Researcher: The target is a cupin type-2 domain-containing protein: MPKPIINIADVELGPRPPGFAPSGSAAERFDARMGFIGPRVGAQKLVYNITAVPPGKRAFPFHNHRVNEEMVFVLQGTGEVRIGESVYPIRPGDVIALPTGGKESAHQITNTGAEELRYLAVSTKLSPEIAEYPDSGKFGVLAEFGADSEGKAQRFVFVGRADASLDYWEGE

The starting minibinder has 64 residues: GPEDASDYLRSDFADFPAAASDPKAHAKLGKKYKVKLENGWVLFSLTDEELYEYMMDLGEEVKK

Folding the sequences together gives this model.
Amino acid sequence: MPKPIINIADVELGPRPPGFAPSGSAAERFDARMGFIGPRVGAQKLVYNITAVPPGKRAFPFHNHRVNEEMVFVLQGTGEVRIGESVYPIRPGDVIALPTGGKESAHQITNTGAEELRYLAVSTKLSPEIAEYPDSGKFGVLAEFGADSEGKAQRFVFVGRADASLDYWEGE
Amino acid sequence: GPEDASDYLRSDFADFPAAASDPKAHAKLGKKYKVKLENGWVLFSLTDEELYEYMMDLGEEVKK
């Protein structure tokens, strides 16, 4: 059994894998390093990571979750969190509730300071998940079914345009 | 590393389908990792180690 304790100072942070790094003009606005804690300490129902964001950047597009609730604890640096139509300054020690919902619960953290912004992010990991991206009119689905006896998790992933809903009878 | 792959996917899955659906990348990697493209969906059944390897290989293909 892994030791169920790690100090965040011992969590290594790395960039997004090459295939998932921001591309084109998005690379001017997005950058982050992340370190995942849960697998090292035996987490079962939660995802824990440390996210580090350079000045002027964002880690993720503005988005909301329909199924998984998230919490953020600011560790270092300053910035802003956009939630729905509001923007709030954030600083070390701030705890941010990010419950499920639609556009009104969508969020994005931006490093508006001069130093690296670091935060602990915690999320439930229920499946299926639906994420929506109001600024770009997209949605994504990740459906996971538990690992089989060989440890293979069955997954279905899709990203689509939010305005592409169809008449149920079209084509029938 | 490999043990983190599933949690990374759960945290940031939205950029994955476009890379996986790239015709050149899929032609090279789909059979090796048994990844299917059906009606715009990306379907796979992978261990954490296999997912990690697929993500690394996919990144190398898409960089071109």

Where do they meet?

Modeller: The binder's first helix lies across target Phe36, Leu142 and their neighbours. Its second strand pairs with the backbone of target Arg155 and Val157, and its third helix reaches target Pro17 and Phe20. Every structure and outcome here is computed, not measured.

Researcher: Does the p.Ser6Thr + p.Gly59Tyr variant show enhanced affinity over the start?

Modeller: No, predicted affinity is diminished. Binder Ser6 hydrogen-bonds to target Arg155, and binder Gly59 grazes target Pro18 and Gly19. Larger side chains may crowd these spots, but the variant cannot be placed reliably. The start remains the parent, the design each variant builds on.

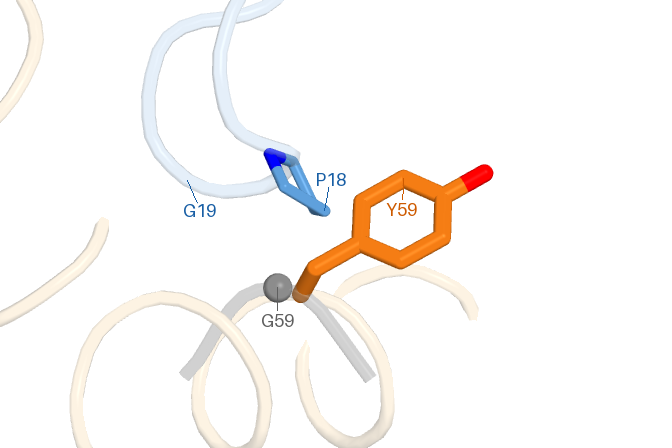
Close-up of p.Gly59Tyr, old residue gray and new orange, with target Pro18 and Gly19 blue. Throughout, dashed lines are the polar contacts of just the one model drawn; the discussion ignores those that don't recur across predictions.

Researcher: Is p.Glu3Phe better, worse or the same?

Modeller: Worse, as modelled. This first-helix position trades a salt bridge with target Arg40 and contact with Pro39 for packing against target Pro17, apparently a poor exchange.

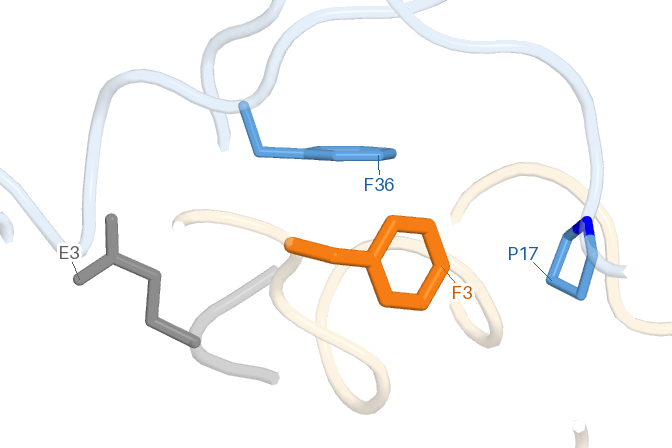
p.Glu3Phe with target Pro17 and Phe36, the old binder overlaid on the new pose.

Researcher: With p.Asp7Leu + p.Arg10Met + p.Phe13His + p.Lys63Leu, is binding tightened or loosened?

Modeller: Loosened, in the prediction. Salt bridges from binder Asp7 and Arg10 to target Lys125 and Glu144 disappear, and histidine only skims the surface that binder Phe13 covers. Any of these losses could matter.

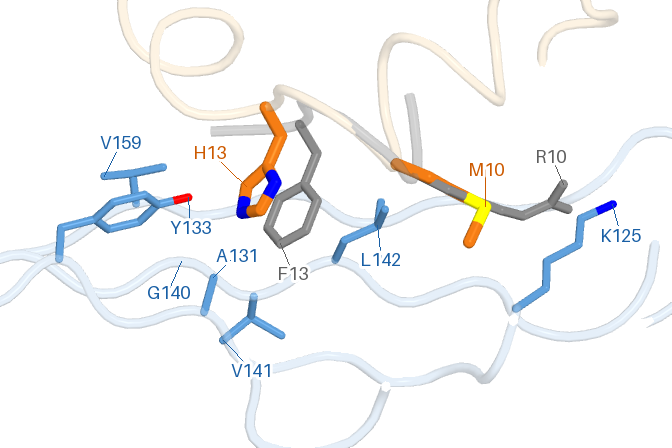
p.Phe13His + p.Arg10Met with target Lys125, Val141 and Leu142.

Researcher: What happens with p.Pro17Ala + p.Glu50Asn?

Modeller: Predicted binding improves greatly, making this the parent. Binder Ala17 keeps proline's contacts with target Val157, Phe158 and Val159, while binder Asn50 gives up a salt bridge to target Lys152. Alanine restores a backbone NH and may let the first helix settle better.

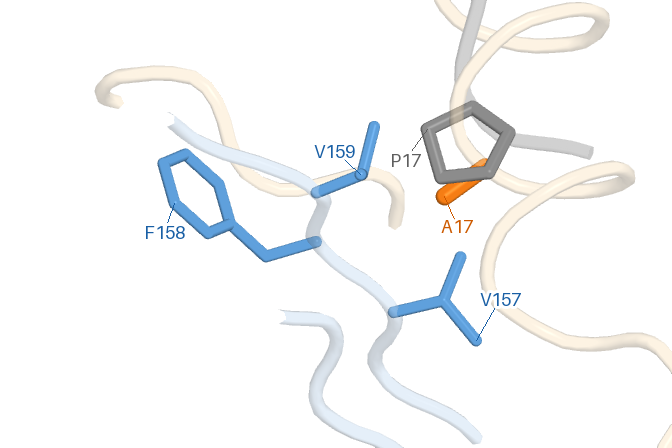
p.Pro17Ala with target Val157, Phe158 and Val159.

Researcher: Does p.Leu43Phe enhance affinity?

Modeller: No, computed affinity is comparable, so leucine stays. Either side chain on this binder strand rests against target Phe156, and the ring finds no additional partner.

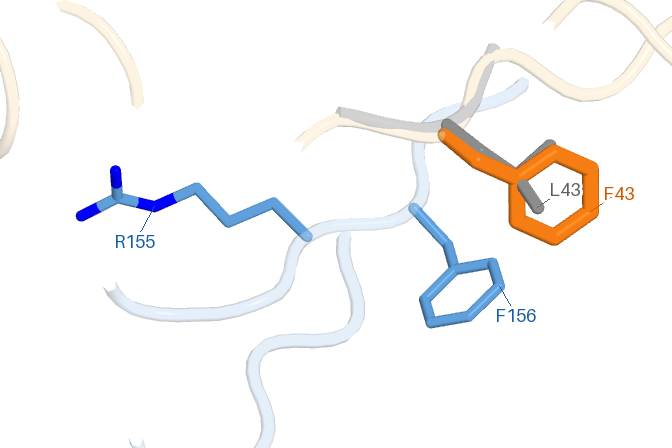
p.Leu43Phe with target Arg155 and Phe156.

Researcher: How does p.Leu9Phe + p.Phe13Leu + p.Ala14Tyr + p.Asp15Glu compare with the parent?

Modeller: Far worse, by prediction. In the first helix, Leu13 loses the ring's contacts with target Glu129, Ala131, Gly140 and Val141, and binder Tyr14 swaps target Tyr133 for Lys138. The redistributed bulk may fit poorly.

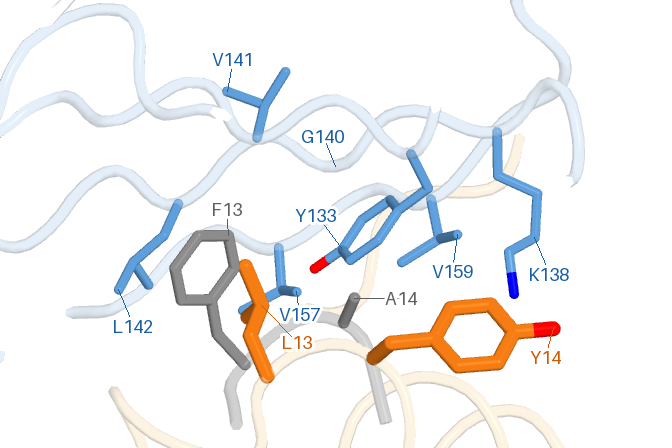
p.Phe13Leu + p.Ala14Tyr with target Tyr133, Lys138 and Leu142.

Researcher: Does p.Trp41Val + p.Val42Leu + p.Leu43Asp + p.Gly59Pro tighten or loosen binding?

Modeller: It loosens modelled binding greatly, and no dependable pose emerges. The parent's Trp41 spans target Val141 and Phe156 through Phe158. Shrinking it, putting charge beside target Phe156, or introducing proline into the third helix could each hurt.

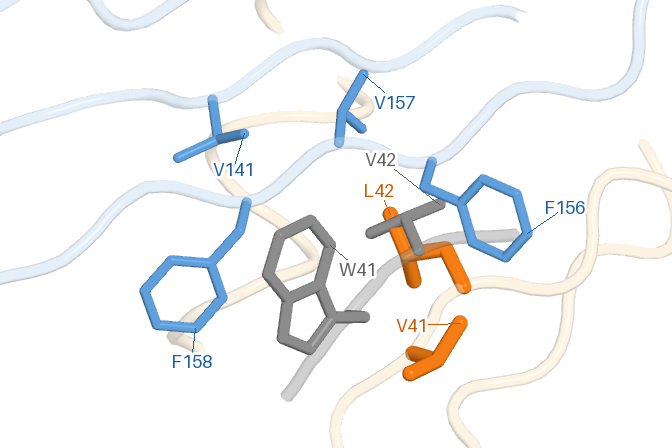
p.Trp41Val + p.Val42Leu overlaid on the parent's pose, with target Phe156 and Phe158.

Researcher: What happens when the binder carries p.Leu43Ser?

Modeller: Binding is expected to improve, and this becomes the parent. Serine still touches target Phe156, so this position seems not to need a large hydrophobe. The contacts do not readily explain the gain.

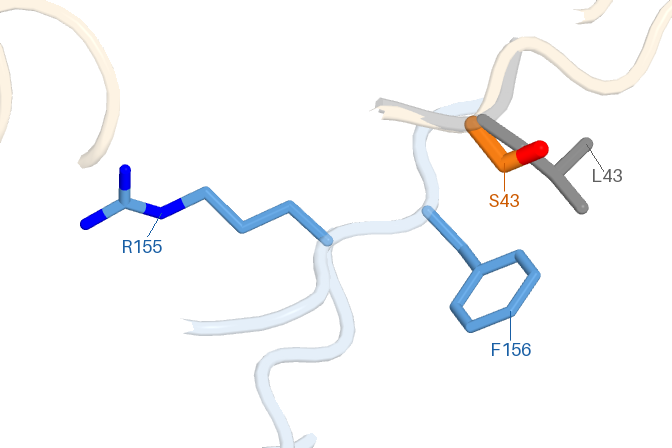
p.Leu43Ser with target Arg155 and Phe156.

Researcher: Does p.Ser11Asn + p.Ala14Pro + p.Val42Leu + p.Met55Ala enhance affinity?

Modeller: No, predicted affinity falls. Binder Ala55 gains a backbone hydrogen bond to target Gly19, but the first helix loses contacts with target Pro39, Glu129 and Val157. Binder Pro14 still meets target Tyr133, yet may distort that helix.

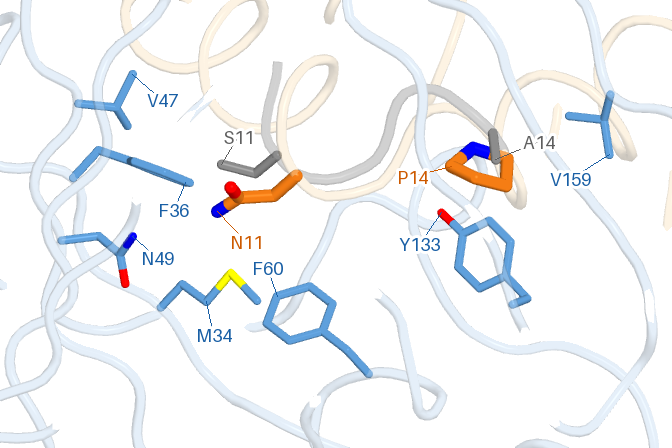
p.Ser11Asn + p.Ala14Pro with target Phe36, Phe60 and Tyr133.

Researcher: Is p.Asp15Ala better, worse or the same?

Modeller: About the same, as computed, so the parent stands. Both residues lie against target Phe20, suggesting that the charge contributes little here.

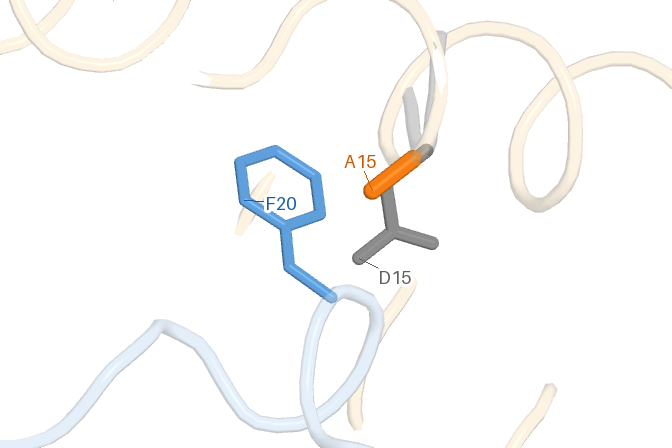
p.Asp15Ala with target Phe20.

Researcher: With p.Ala14Val + p.Val42Asn, is binding tightened or loosened?

Modeller: Greatly loosened, the prediction says. Binder Val14 leaves target Tyr133 for Phe20, while binder Asn42 keeps the strand pairing and adds a hydrogen bond to target Val157's backbone. Valine suits helices less than alanine, and asparagine suits strands less than valine, which may outweigh that bond.

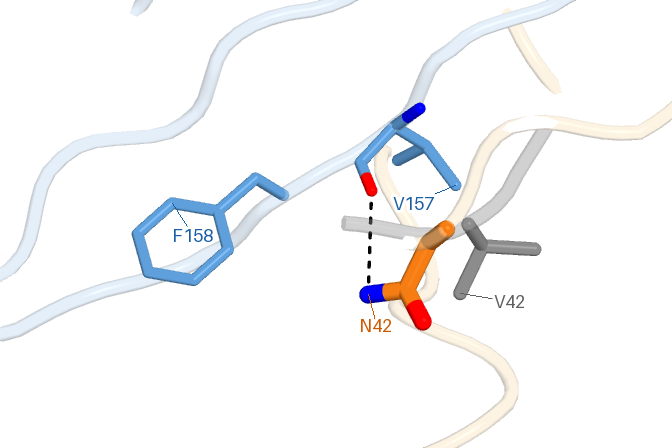
p.Val42Asn with target Val157 and Phe158.

Researcher: What does p.Asn50Glu do?

Modeller: Predicted binding stays level, so asparagine remains. Glutamate restores the third helix's salt bridge to target Lys152 with little effect, suggesting that p.Pro17Ala accounts for the earlier large gain.

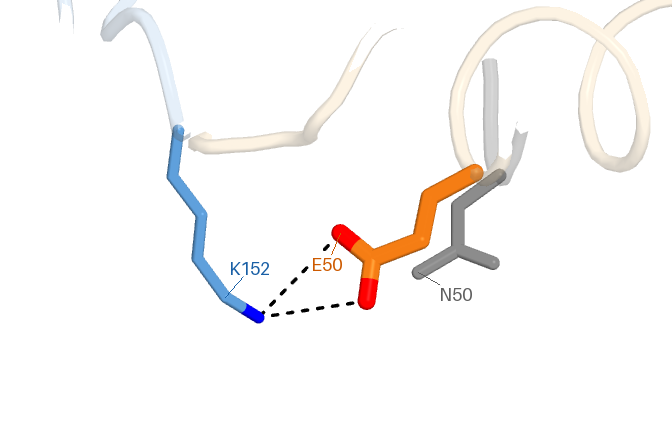
p.Asn50Glu with target Lys152.

Researcher: Does p.Trp41Val + p.Val42Leu show enhanced affinity?

Modeller: No, modelled affinity is greatly diminished. Binder Leu42 preserves the pairing with target Val157, but binder Val41 retains only target Phe158 among tryptophan's partners. Losing the broad ring is the likelier cause, though neither replacement is isolated.

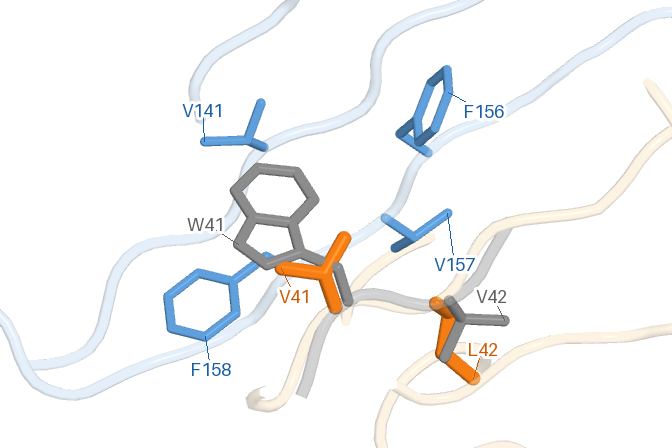
p.Trp41Val + p.Val42Leu with target Val141 and Phe156 through Phe158.

Researcher: Is p.Asp15Ala + p.Ala18Ser + p.Met55Ala + p.Val62Leu better, worse or the same?

Modeller: Better, by prediction, and all four carry forward. Where binder Met55 only brushes target Phe20, alanine sits against it and makes a backbone hydrogen bond to target Gly19. Binder Tyr8 and Leu9 also reach that ring. A smaller residue may allow a closer approach, but p.Met55Ala also appears in a losing variant, so credit stays with the group.

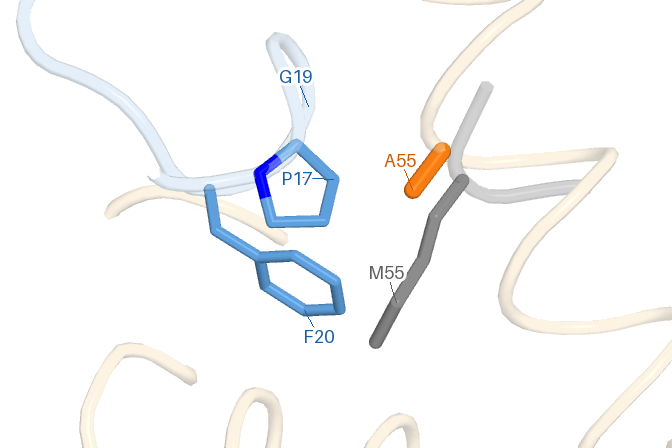
p.Met55Ala with target Pro17, Gly19 and Phe20.

Researcher: Does p.Glu3Ala tighten or loosen binding?

Modeller: Seemingly neither, in the model, and glutamate stays. Both residues merely graze target Pro39. In this parent, binder Glu3 has no salt bridge to lose.

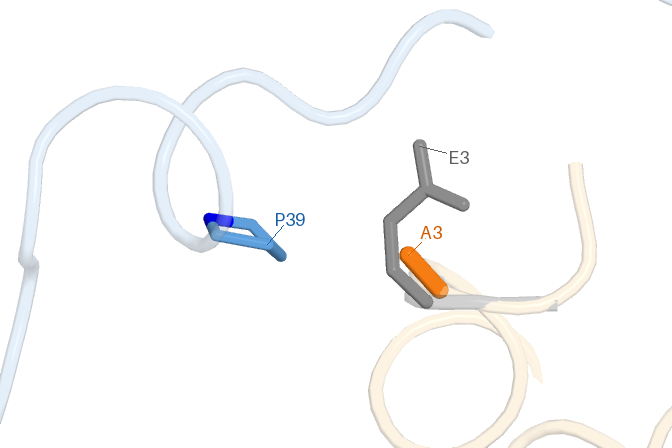
p.Glu3Ala with target Pro39.

Researcher: What happens with p.Phe13His + p.Trp41Val + p.Val42Leu + p.Met56Gln?

Modeller: Predicted binding deteriorates. Binder position 13 loses target Glu129 and Ala131, and position 41 loses target Val141 and Val157. Reduced aromatic packing on the target's strands is a plausible reason.

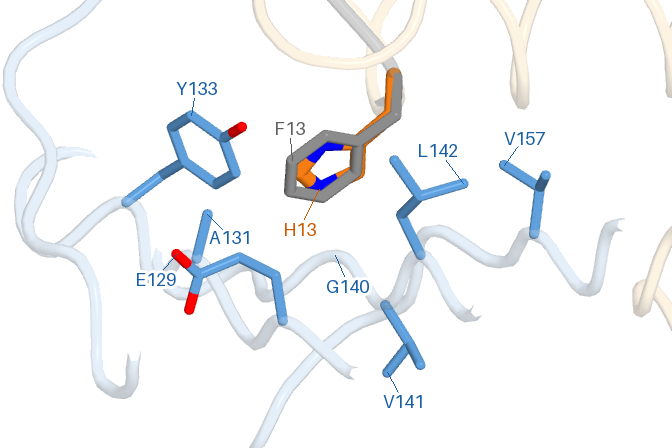
p.Phe13His with target Glu129, Ala131 and Leu142.

Researcher: Does p.Tyr8Arg + p.Phe16Leu enhance affinity?

Modeller: No, computed affinity drops sharply. Binder Arg8 loses tyrosine's contacts with target Arg16 and Met34, while binder Leu16 still meets target Phe20. A flexible cation probably suits this largely nonpolar patch poorly, though either lost ring could matter.

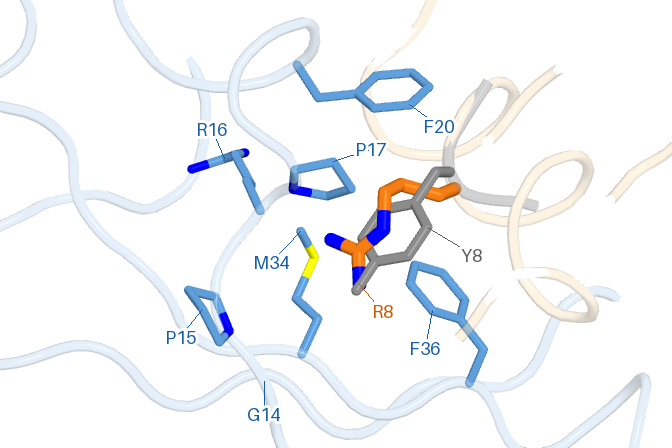
p.Tyr8Arg with target Arg16, Phe20, Met34 and Phe36.

Researcher: How does p.Met56Gln compare with the parent?

Modeller: About the same, as predicted, so methionine stays. It rests on target Pro17 and Pro18, whereas glutamine only skims the latter, so this third-helix packing appears dispensable.

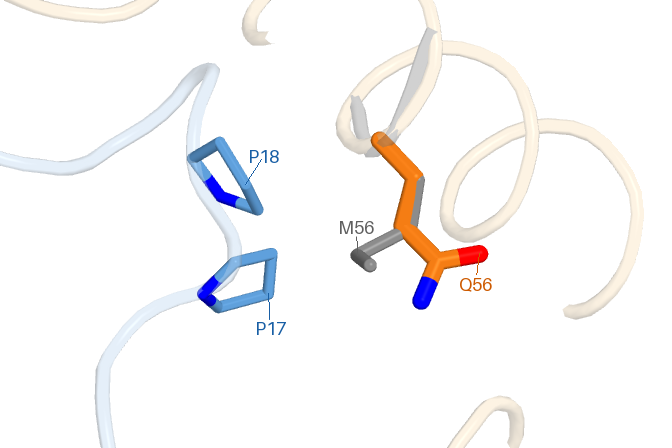
p.Met56Gln with target Pro17 and Pro18.

Researcher: Which design ranks highest overall?

Modeller: The one carrying p.Asp15Ala + p.Pro17Ala + p.Ala18Ser + p.Leu43Ser + p.Glu50Asn + p.Met55Ala + p.Val62Leu. Its interface is confidently modelled, and it is predicted to bind far better than the start: GPEDASDYLRSDFAAFASAASDPKAHAKLGKKYKVKLENGWVSFSLTDENLYEYAMDLGEELKK

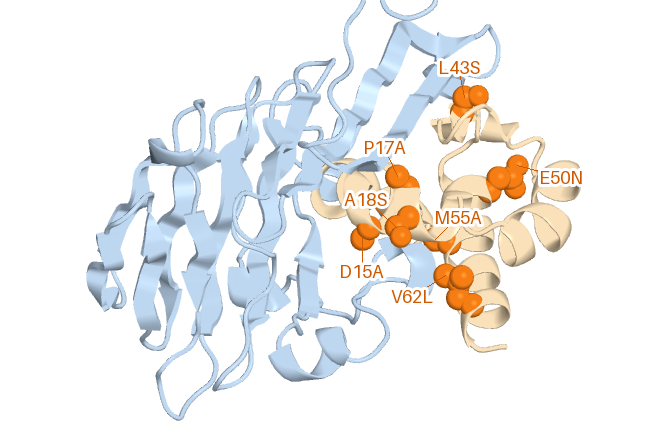
The final complex, target pale blue and binder pale orange, with side chains that differ from the start as orange spheres.

Researcher: What does this target want from a binder?

Modeller: The predictions favor large aromatics on its nonpolar patches: binder Tyr8 against target Phe20, Met34 and Phe36, binder Phe13 against target Gly140 through Leu142, and binder Trp41 across target Phe156 through Phe158. The evidence for each comes from combined replacements. Binder Val42 and Phe44 supply backbone pairing with target Val157 and Arg155.

Around these, the predictions favor small binder residues: alanine at 17, serine at 43 and, less certainly, alanine at 14 and 55. Charge at binder positions 15 and 50 seems optional. They disfavor phenylalanine at binder position 3, and combinations that shrink the aromatic anchors, strip the first helix's salt bridges or put proline into a helix.